# Side-chain replacements in a minibinder against KdsD

The site on arabinose 5-phosphate isomerase KdsD from Planctomycetia posed a problem of mixed chemistry. Exposed leucines and alanines on its helices lay beside arginines, histidines and acidic groups, so a binder had to cover a nonpolar patch while accommodating the charges around it. The starting design, a 92-residue minibinder, faced this surface mainly with its third and fourth helices.

Target sequence: MDLREILTTTRIGQLAIKSVPILSPQDSVHFAAAQMRSHSHGSALVCDNDRLVGVFTERDLLRWLADGRSLDDAIAEAMTANPQTVTSGDALMSAIGYLDQGGYRRIPVVNADGAPIGIIDVKTIVHFFVEHFPSAIYNQSPQSKQTTSDREGA

Starting binder sequence: SFPIIIRLLSEIVEEGKEDSKELFIEVLEIFLELLEERAKESSGEDRKELEEDKKKFESAKRTLEKIKDPKEARKQMELIVIVIELSFPNFF

The two are predicted to dock like this:
């Protein structure tokens, strides 16, 4: 299978989508940071009424700290509201298009109803290609393939 | 090195003693110097990103310097450590 065929036929739902903290808009910045640390992941999704309304990242947290803003403020004030998303049914090509557009390191994945599934990043896509490249490049048996991105070590 | 400095920052926060804010700031300044050196060894967007991050950490340090309440200072220090851990997992 060549690269173009992989990009157009692979669905985002086939990737190892990273599960991240799900927060409400009224949660504090401090609470959000603790949740991201507990999950060892630099992103959280913000949901209201079971729909994605924002994304909060370690970059947002750094900006909030740099601006001297209150850590007890609601995350709705610190998050990126109404972020660009993809669905689990979208082609992999769509995700690459958004990640290539500068400023997007991570993209939220939602279901058809707008409810959050998780986040994908470039590492998610790279791991997929490593697992599915021809055996001349990727000399691993299917039983040993990696199904998720590695979490940060101890 | 970065892993050692990051661990020192985390340990200072965990210890929580009265004078830990000043020690934290001194170690944070060392972290910022290492970040600057890494930026100089980088090019393009990687260098730009590191330089921007350094400026933000410097501003966060200045905010910490102004905090007089030890409980609020500890909260600020904790969040600085969290940002560092999430931003530089295996990068350094």
């Amino acid at each position: 299978m060549d690269l173009r065929e992989i990009l157009t036929t692979t669905r985002i739902g086939q990737l190892a989508i990273k599960s991240v903290p799900i927060l409400s808009p009224q949660d504090s910045v401090h609470f959000a940071a603790a949740q991201m640390r507990s999950h060892s992941h630099g992103s959280a999704l913000v949901c209201d009424n079971d729909r994605l309304v924002g994304v909060f990242t370690e970059r947002d947290l750094l900006r909030w700290l740099a601006d001297g803003r209150s850590l007890d403020d609601a995350i709705a004030e610190a998050m990126t509201a109404n972020p660009q998303t993809v669905t689990s049914g979208d082609a992999l090509m769509s995700a690459i298009g958004y990640l290539d557009q500068g400023g997007y390191r991570r993209i939220p994945v939602v279901n058809a109803d707008g409810a959050p599934i998780g986040i994908i990043d470039v590492k998610t896509i790279v791991h997929f290609f490593v697992e599915h490249f021809p055996s001349a490049i990727y000399n691993q048996s299917p039983q040993s393939k990696q199904t998720t991105s590695d979490r940060e070590g101890a | 090195s970065f892993p050692i400095i990051i661990r020192l920052l985390s340990e200072i926060v965990e210890e929580g003693k009265e004078d830990s804010k000043e020690l934290f700031i001194e170690v944070l300044e060392i972290f910022l110097e290492l970040l600057e050196e890494r930026a100089k060894e980088s090019s393009g967007e990687d260098r730009k990103e590191l330089e921007e991050d350094k400026k933000k950490f410097e501003s966060a340090k200045r905010t910490l310097e102004k905090i007089k309440d030890p409980k609020e200072a500890r909260k600020q220090m904790e969040l600085i450590v969290i940002v560092i851990e999430l931003s530089f997992p295996n990068f350094f």

All structures and outcomes here came from computational prediction, and none was measured at the bench. Each variant was compared with its parent, the best design up to that point, and every replacement was made in the binder.

## Variant 1: E45->D, A60->E and E78->D

Together, E45->D, A60->E and E78->D came out far behind in the prediction. The variant could not be placed reliably on the target and was discarded. In the parent, A60 of helix 3 rested against target L65, whereas E45 had no consistent partner and E78 only grazed target H30. A carboxylate pressed against leucine would lose water without gaining a partner, which made A60->E a plausible culprit, although the three replacements were not separated.

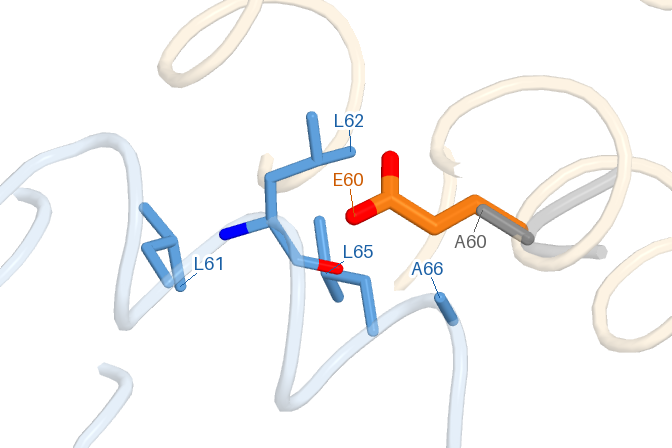
A60->E laid onto the parent's pose near target L61, L62, L65 and A66, with the old side chain gray, the new one orange and target residues blue. In every panel, a dashed line is a polar contact in that particular model; the text follows the consensus of the predictions, so the two can differ.

## Variant 2: A60->R

On its own, A60->R severely underperformed in silico, and the starting design remained the parent. The snug contact between alanine and target L65 gave way to a complex with no dependable arrangement. Both charges had now fared badly at this position, suggesting that the difficulty lay in fitting a long, charged side chain into a tight nonpolar space, whatever its sign.

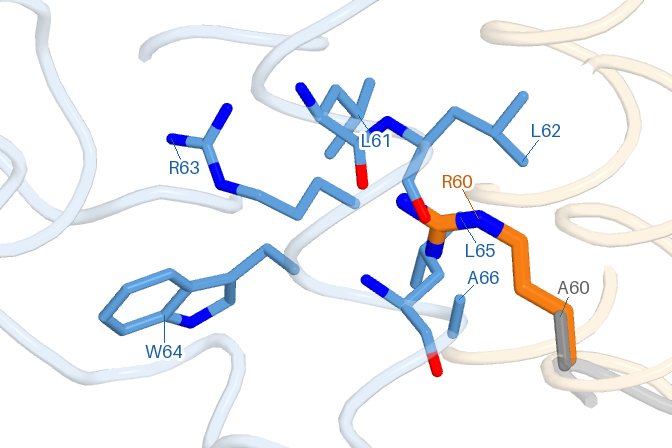
A60->R laid onto the parent's pose beside target residues L61 to A66.

## Variant 3: E49->Q and K75->R

The pair E49->Q and K75->R finished about level with the parent and was not kept. In helix 3, E49 had formed a salt bridge with target R105, while the neutral Q49 only brushed target R59 and R105. In helix 4, K75 had lain against target H30 and L71 and paired with target D72. Arginine preserved the ion pair but not the packing. Either the lost contacts mattered little or the two replacements offset each other.

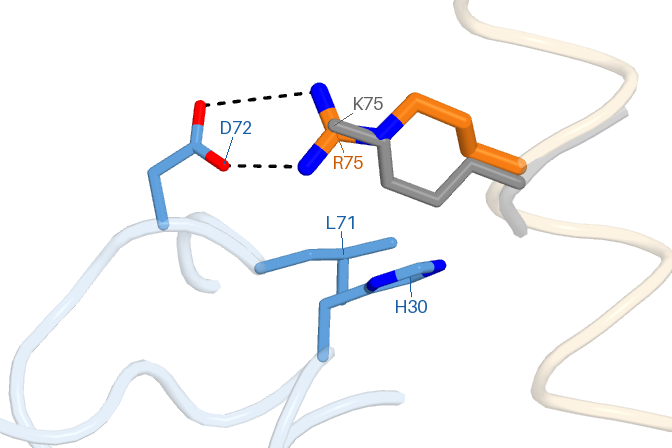
K75->R with target H30, L71 and D72.

## Variant 4: E49->W, K75->D, I82->Y and E85->Y

Combining E49->W, K75->D, I82->Y and E85->Y was expected to hurt greatly. No credible binding arrangement emerged, and the set was dropped. It removed the partners in the parent's salt bridges from E49 to target R105, K75 to target D72 and E85 to target R37. It also put an acid beside target D72 and a bulky ring where I82 had fitted against target A33 and R37. Lost attraction, charge repulsion and crowding could each have contributed.

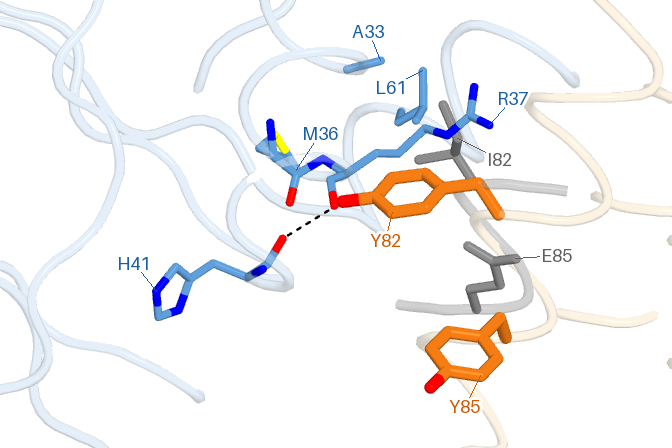
I82->Y and E85->Y near target A33, M36, R37, H41 and L61.

## Variant 5: K75->R, V81->A and V83->A

With K75->R, V81->A and V83->A, the design came out ahead in the prediction and became the new parent. R75 again held the salt bridge with target D72 while giving up lysine's packing. V81 had only skimmed target R37, and A81 had no regular contact. V83 had touched target L61 and L62, whereas A83 reached only L61.

The contacts therefore did not explain the gain. Alanine favors helices more than the beta-branched valine does, so helix 4 may have become more stable or settled closer to the target, but no single replacement could be credited.

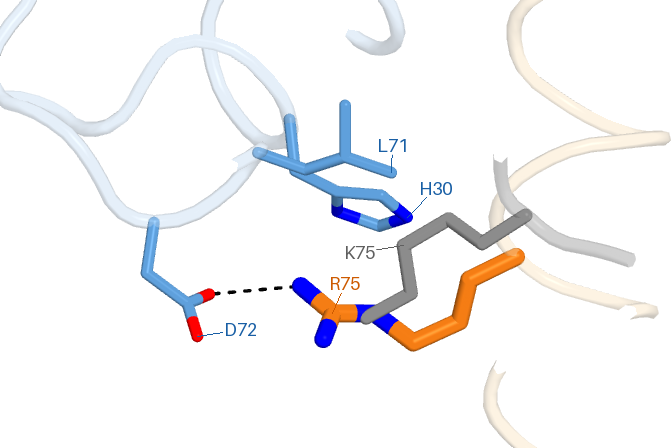
K75->R beside target H30, L71 and D72.

## Variant 6: E14->Q, A83->Q, E85->F and N90->R

The set E14->Q, A83->Q, E85->F and N90->R underperformed by a wide margin in silico. Its position on the target was uncertain, and it was not retained. In the parent, both E14 of helix 1 and E85 formed salt bridges with target R37, and loop residue N90 hydrogen-bonded to target K123. The variant removed both acids, introduced a positive charge near that lysine and placed a larger, polar amide where A83 met target L61. Any of these could have been costly.

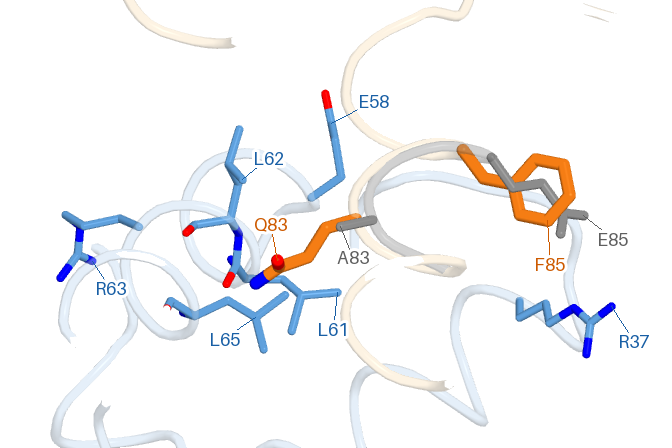
E85->F and A83->Q laid onto the parent's pose near target R37, E58, L61, L62 and L65.

## Variant 7: R38->K and F91->L

R38->K and F91->L were expected neither to help nor to hurt, so the parent stood. Neither position, one in helix 2 and the other in the terminal loop, contacted the target consistently before or after. Binder D53 lost its packing against target L62 at no evident cost. Conservative changes outside the interface seemed to be tolerated.

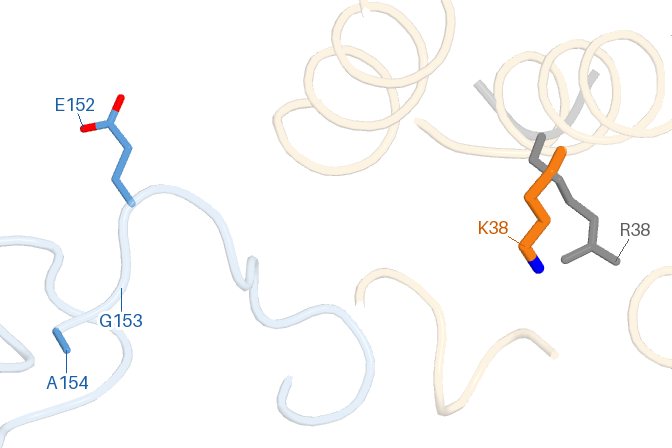
R38->K with target E152, G153 and A154.

## Variant 8: F57->V

The single replacement F57->V fell far behind in the prediction and was set aside. F57 of helix 3 had packed against target L62, and with valine the complex had no well-defined pose. Valine is nonpolar but much shorter, so hydrophobicity alone was apparently insufficient. The ring probably supplied reach and surface area, and it may also have supported the binder's own fold.

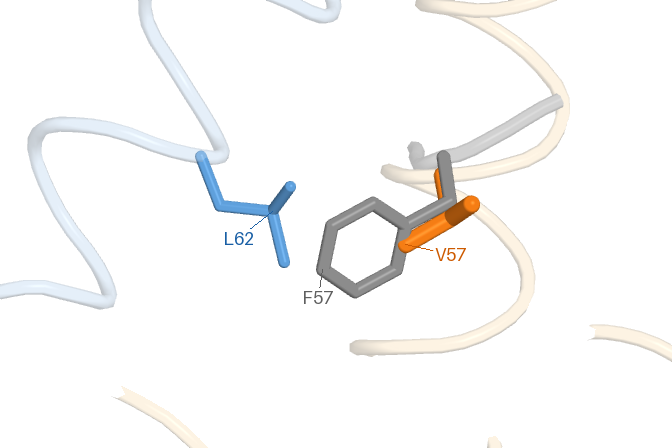
F57->V opposite target L62.

## Variant 9: F57->K

F57->K was predicted to hurt badly and was not carried forward. Once more, no trustworthy pose remained after the ring facing target L62 was removed. Lysine has the length that valine lacks, but it is narrow, flexible and charged. Together, the two variants suggested that position 57 needed a broad nonpolar side chain.

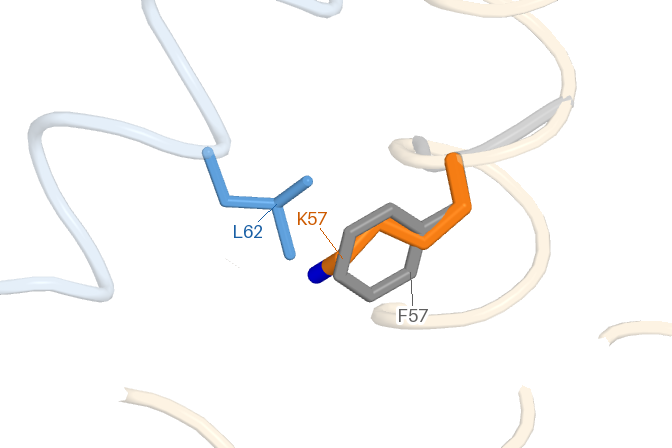
F57->K laid onto the parent's pose next to target L62.

## Variant 10: S87->I

Alone, S87->I outperformed the parent in silico and was adopted. Serine, near the end of helix 4, had scarcely reached target E58. Isoleucine packed against target E58, R59 and L62, and binder E49 gained both packing and a salt bridge with target R59. The larger side chain probably filled an underused space, extending the cover over L62. Charged residues have nonpolar stems, which could explain why isoleucine also suited the neighboring glutamate and arginine.

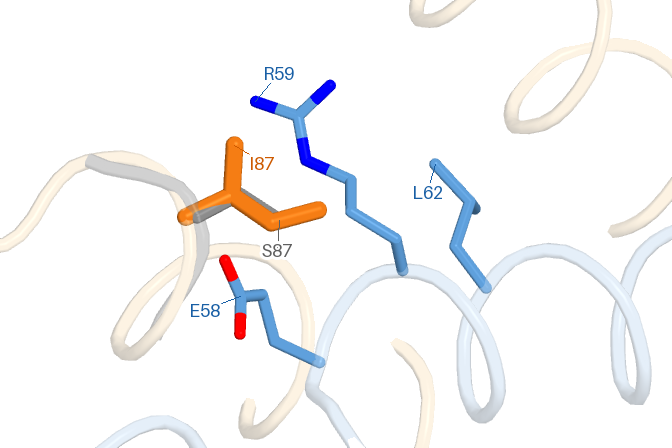
S87->I with target E58, R59 and L62.

## Variant 11: E29->Q and L79->A

E29->Q together with L79->A was expected to help, and both passed into the next parent. Position 29 in helix 2 had no lasting target contact with either side chain. L79 of helix 4 had spread across target H30, A33, L61, L65 and L71, while alanine touched only L65 and L71. The smaller residue may have relieved crowding between the helices, although an indirect effect of removing the charge at position 29 could not be excluded.

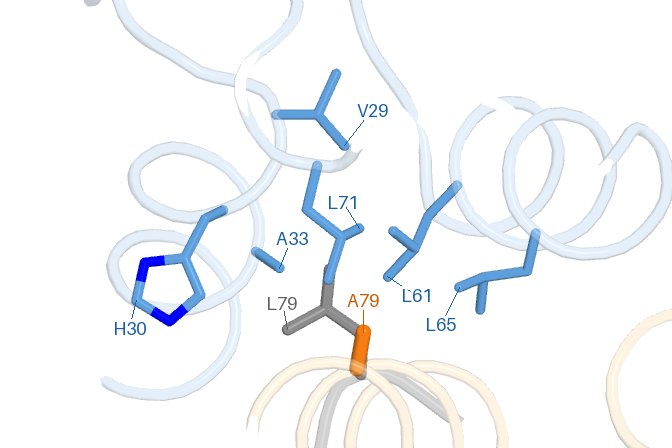
L79->A among target V29, H30, A33, L61, L65 and L71.

## Variant 12: A79->M and E85->D

A79->M with E85->D came out behind in the prediction, leaving the parent unchanged. Methionine kept the contacts with target L65 and L71 and recovered those with H30 and A33. D85 still formed the salt bridge with target R37, but binder L86 no longer packed against target G42. The result was consistent with a preference for a small residue at position 79, though aspartate's shorter reach and weaker helix propensity offered another explanation.

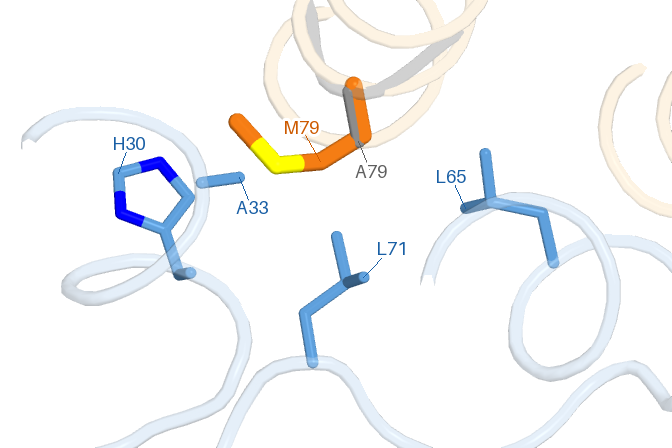
A79->M facing target H30, A33, L65 and L71.

## Variant 13: S59->A, L86->N and I87->V

In silico, the combination of S59->A, L86->N and I87->V underperformed heavily. It yielded no reliable complex and was abandoned. In the parent, S59 touched target A66 and hydrogen-bonded to its backbone, L86 lay against target M36, G42 and E58, and I87 covered target E58, R59 and L62. Making position 86 polar while shortening position 87 probably undermined this patch, and alanine could not supply the serine's hydrogen bond. Their individual shares remained unknown.

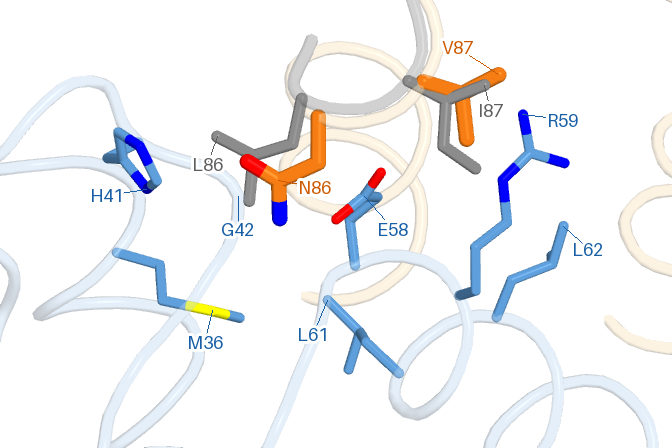
L86->N and I87->V laid onto the parent's pose near target M36, H41, G42, E58, R59 and L62.

## Variant 14: E49->Q

Tested alone, E49->Q made essentially no difference to the prediction and was not adopted at this step. Glutamine continued to pack against target R59 but lost the salt bridges with target R59 and R105. A hydrogen bond from binder E78 to target H30 also disappeared. As in variant 3, the charge at position 49 seemed dispensable, perhaps because exposed ion pairs gain little over contact with water.

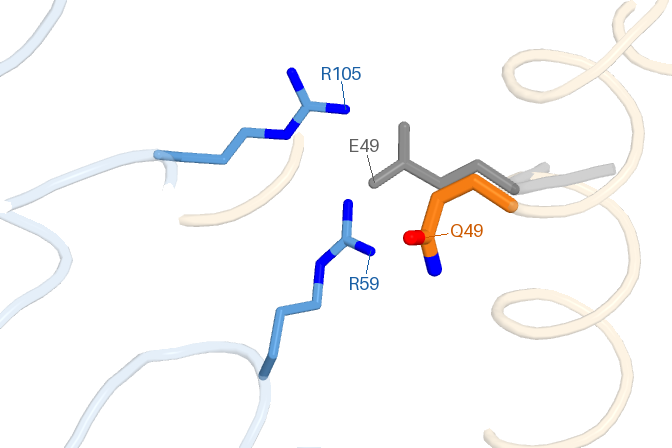
E49->Q with target R59 and R105.

## Variant 15: E49->Q, K56->N, T63->V and N90->L

A variant carrying E49->Q, K56->N, T63->V and N90->L came out ahead in the prediction and replaced the parent. Q49 again kept only its packing against target R59, and N56 touched target L62 and A66 as lysine had. T63 had been in marginal contact with target L65 and G68, whereas V63 packed against G68. Position 90 had no stable partner before or after. The hydrogen bonds from binder S59 to target A66 and from binder E78 to target H30 were lost.

Since E49->Q alone had been neutral, the gain probably involved the other replacements. Exchanging a hydroxyl for a methyl at position 63, or removing a charge beside target L62, may have suited the nonpolar surface, but neither was tested separately.

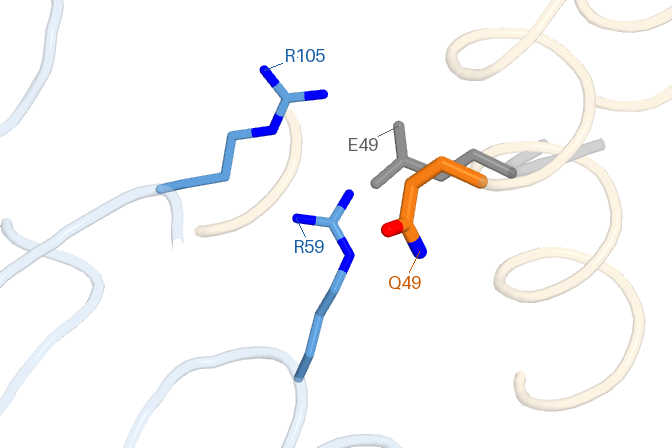
E49->Q beside target R59 and R105.

## The final design

Variant 15 was the best design overall. It far outperformed the starting design in silico, and its interface was predicted with confidence. It carried E29->Q, E49->Q, K56->N, T63->V, K75->R, L79->A, V81->A, V83->A, S87->I and N90->L.

Final binder sequence: SFPIIIRLLSEIVEEGKEDSKELFIEVLQIFLELLEERAKESSGEDRKQLEEDKKNFESAKRVLEKIKDPKEARRQMEAIAIAIELIFPLFF

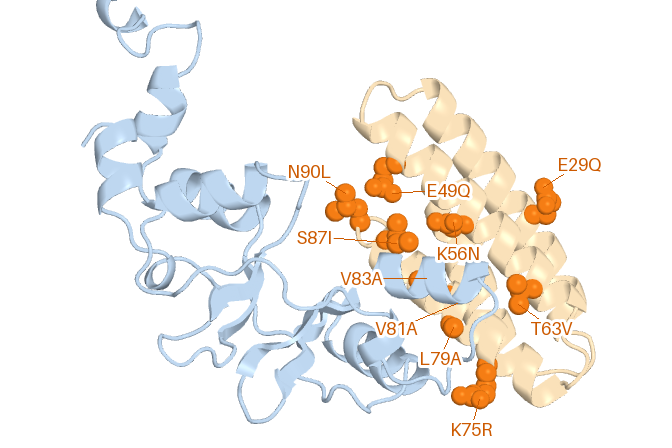
The final complex, with the target pale blue, the binder pale orange and the side chains that differ from the start shown as orange spheres.

## What the predictions favored at this site

The predictions favored a nonpolar center over target L61, L62 and L65, with side-chain size matched to each position. Single replacements gave the firmest evidence, supporting a broad ring at binder position 57, isoleucine over serine at 87 and alanine over arginine at 60. Combined replacements pointed less certainly to alanine at 79 and 83 and leucine at 86. Binder I82 against target A33 and R37, and V63 against target G68, extended the packing.

At the rim, the best design paired binder R75 with target D72, E85 with target R37 and D53 with target R59, though none of these pairs was tested alone. Position 49 accepted a neutral amide. The predictions argued against charge at 57 or 60 and against shrinking F57. More tentatively, they disfavored polar residues at 83 or 86, an acid at 75, aromatic residues at 85 and added bulk at 79, where touching more of the target did not go with a better outcome.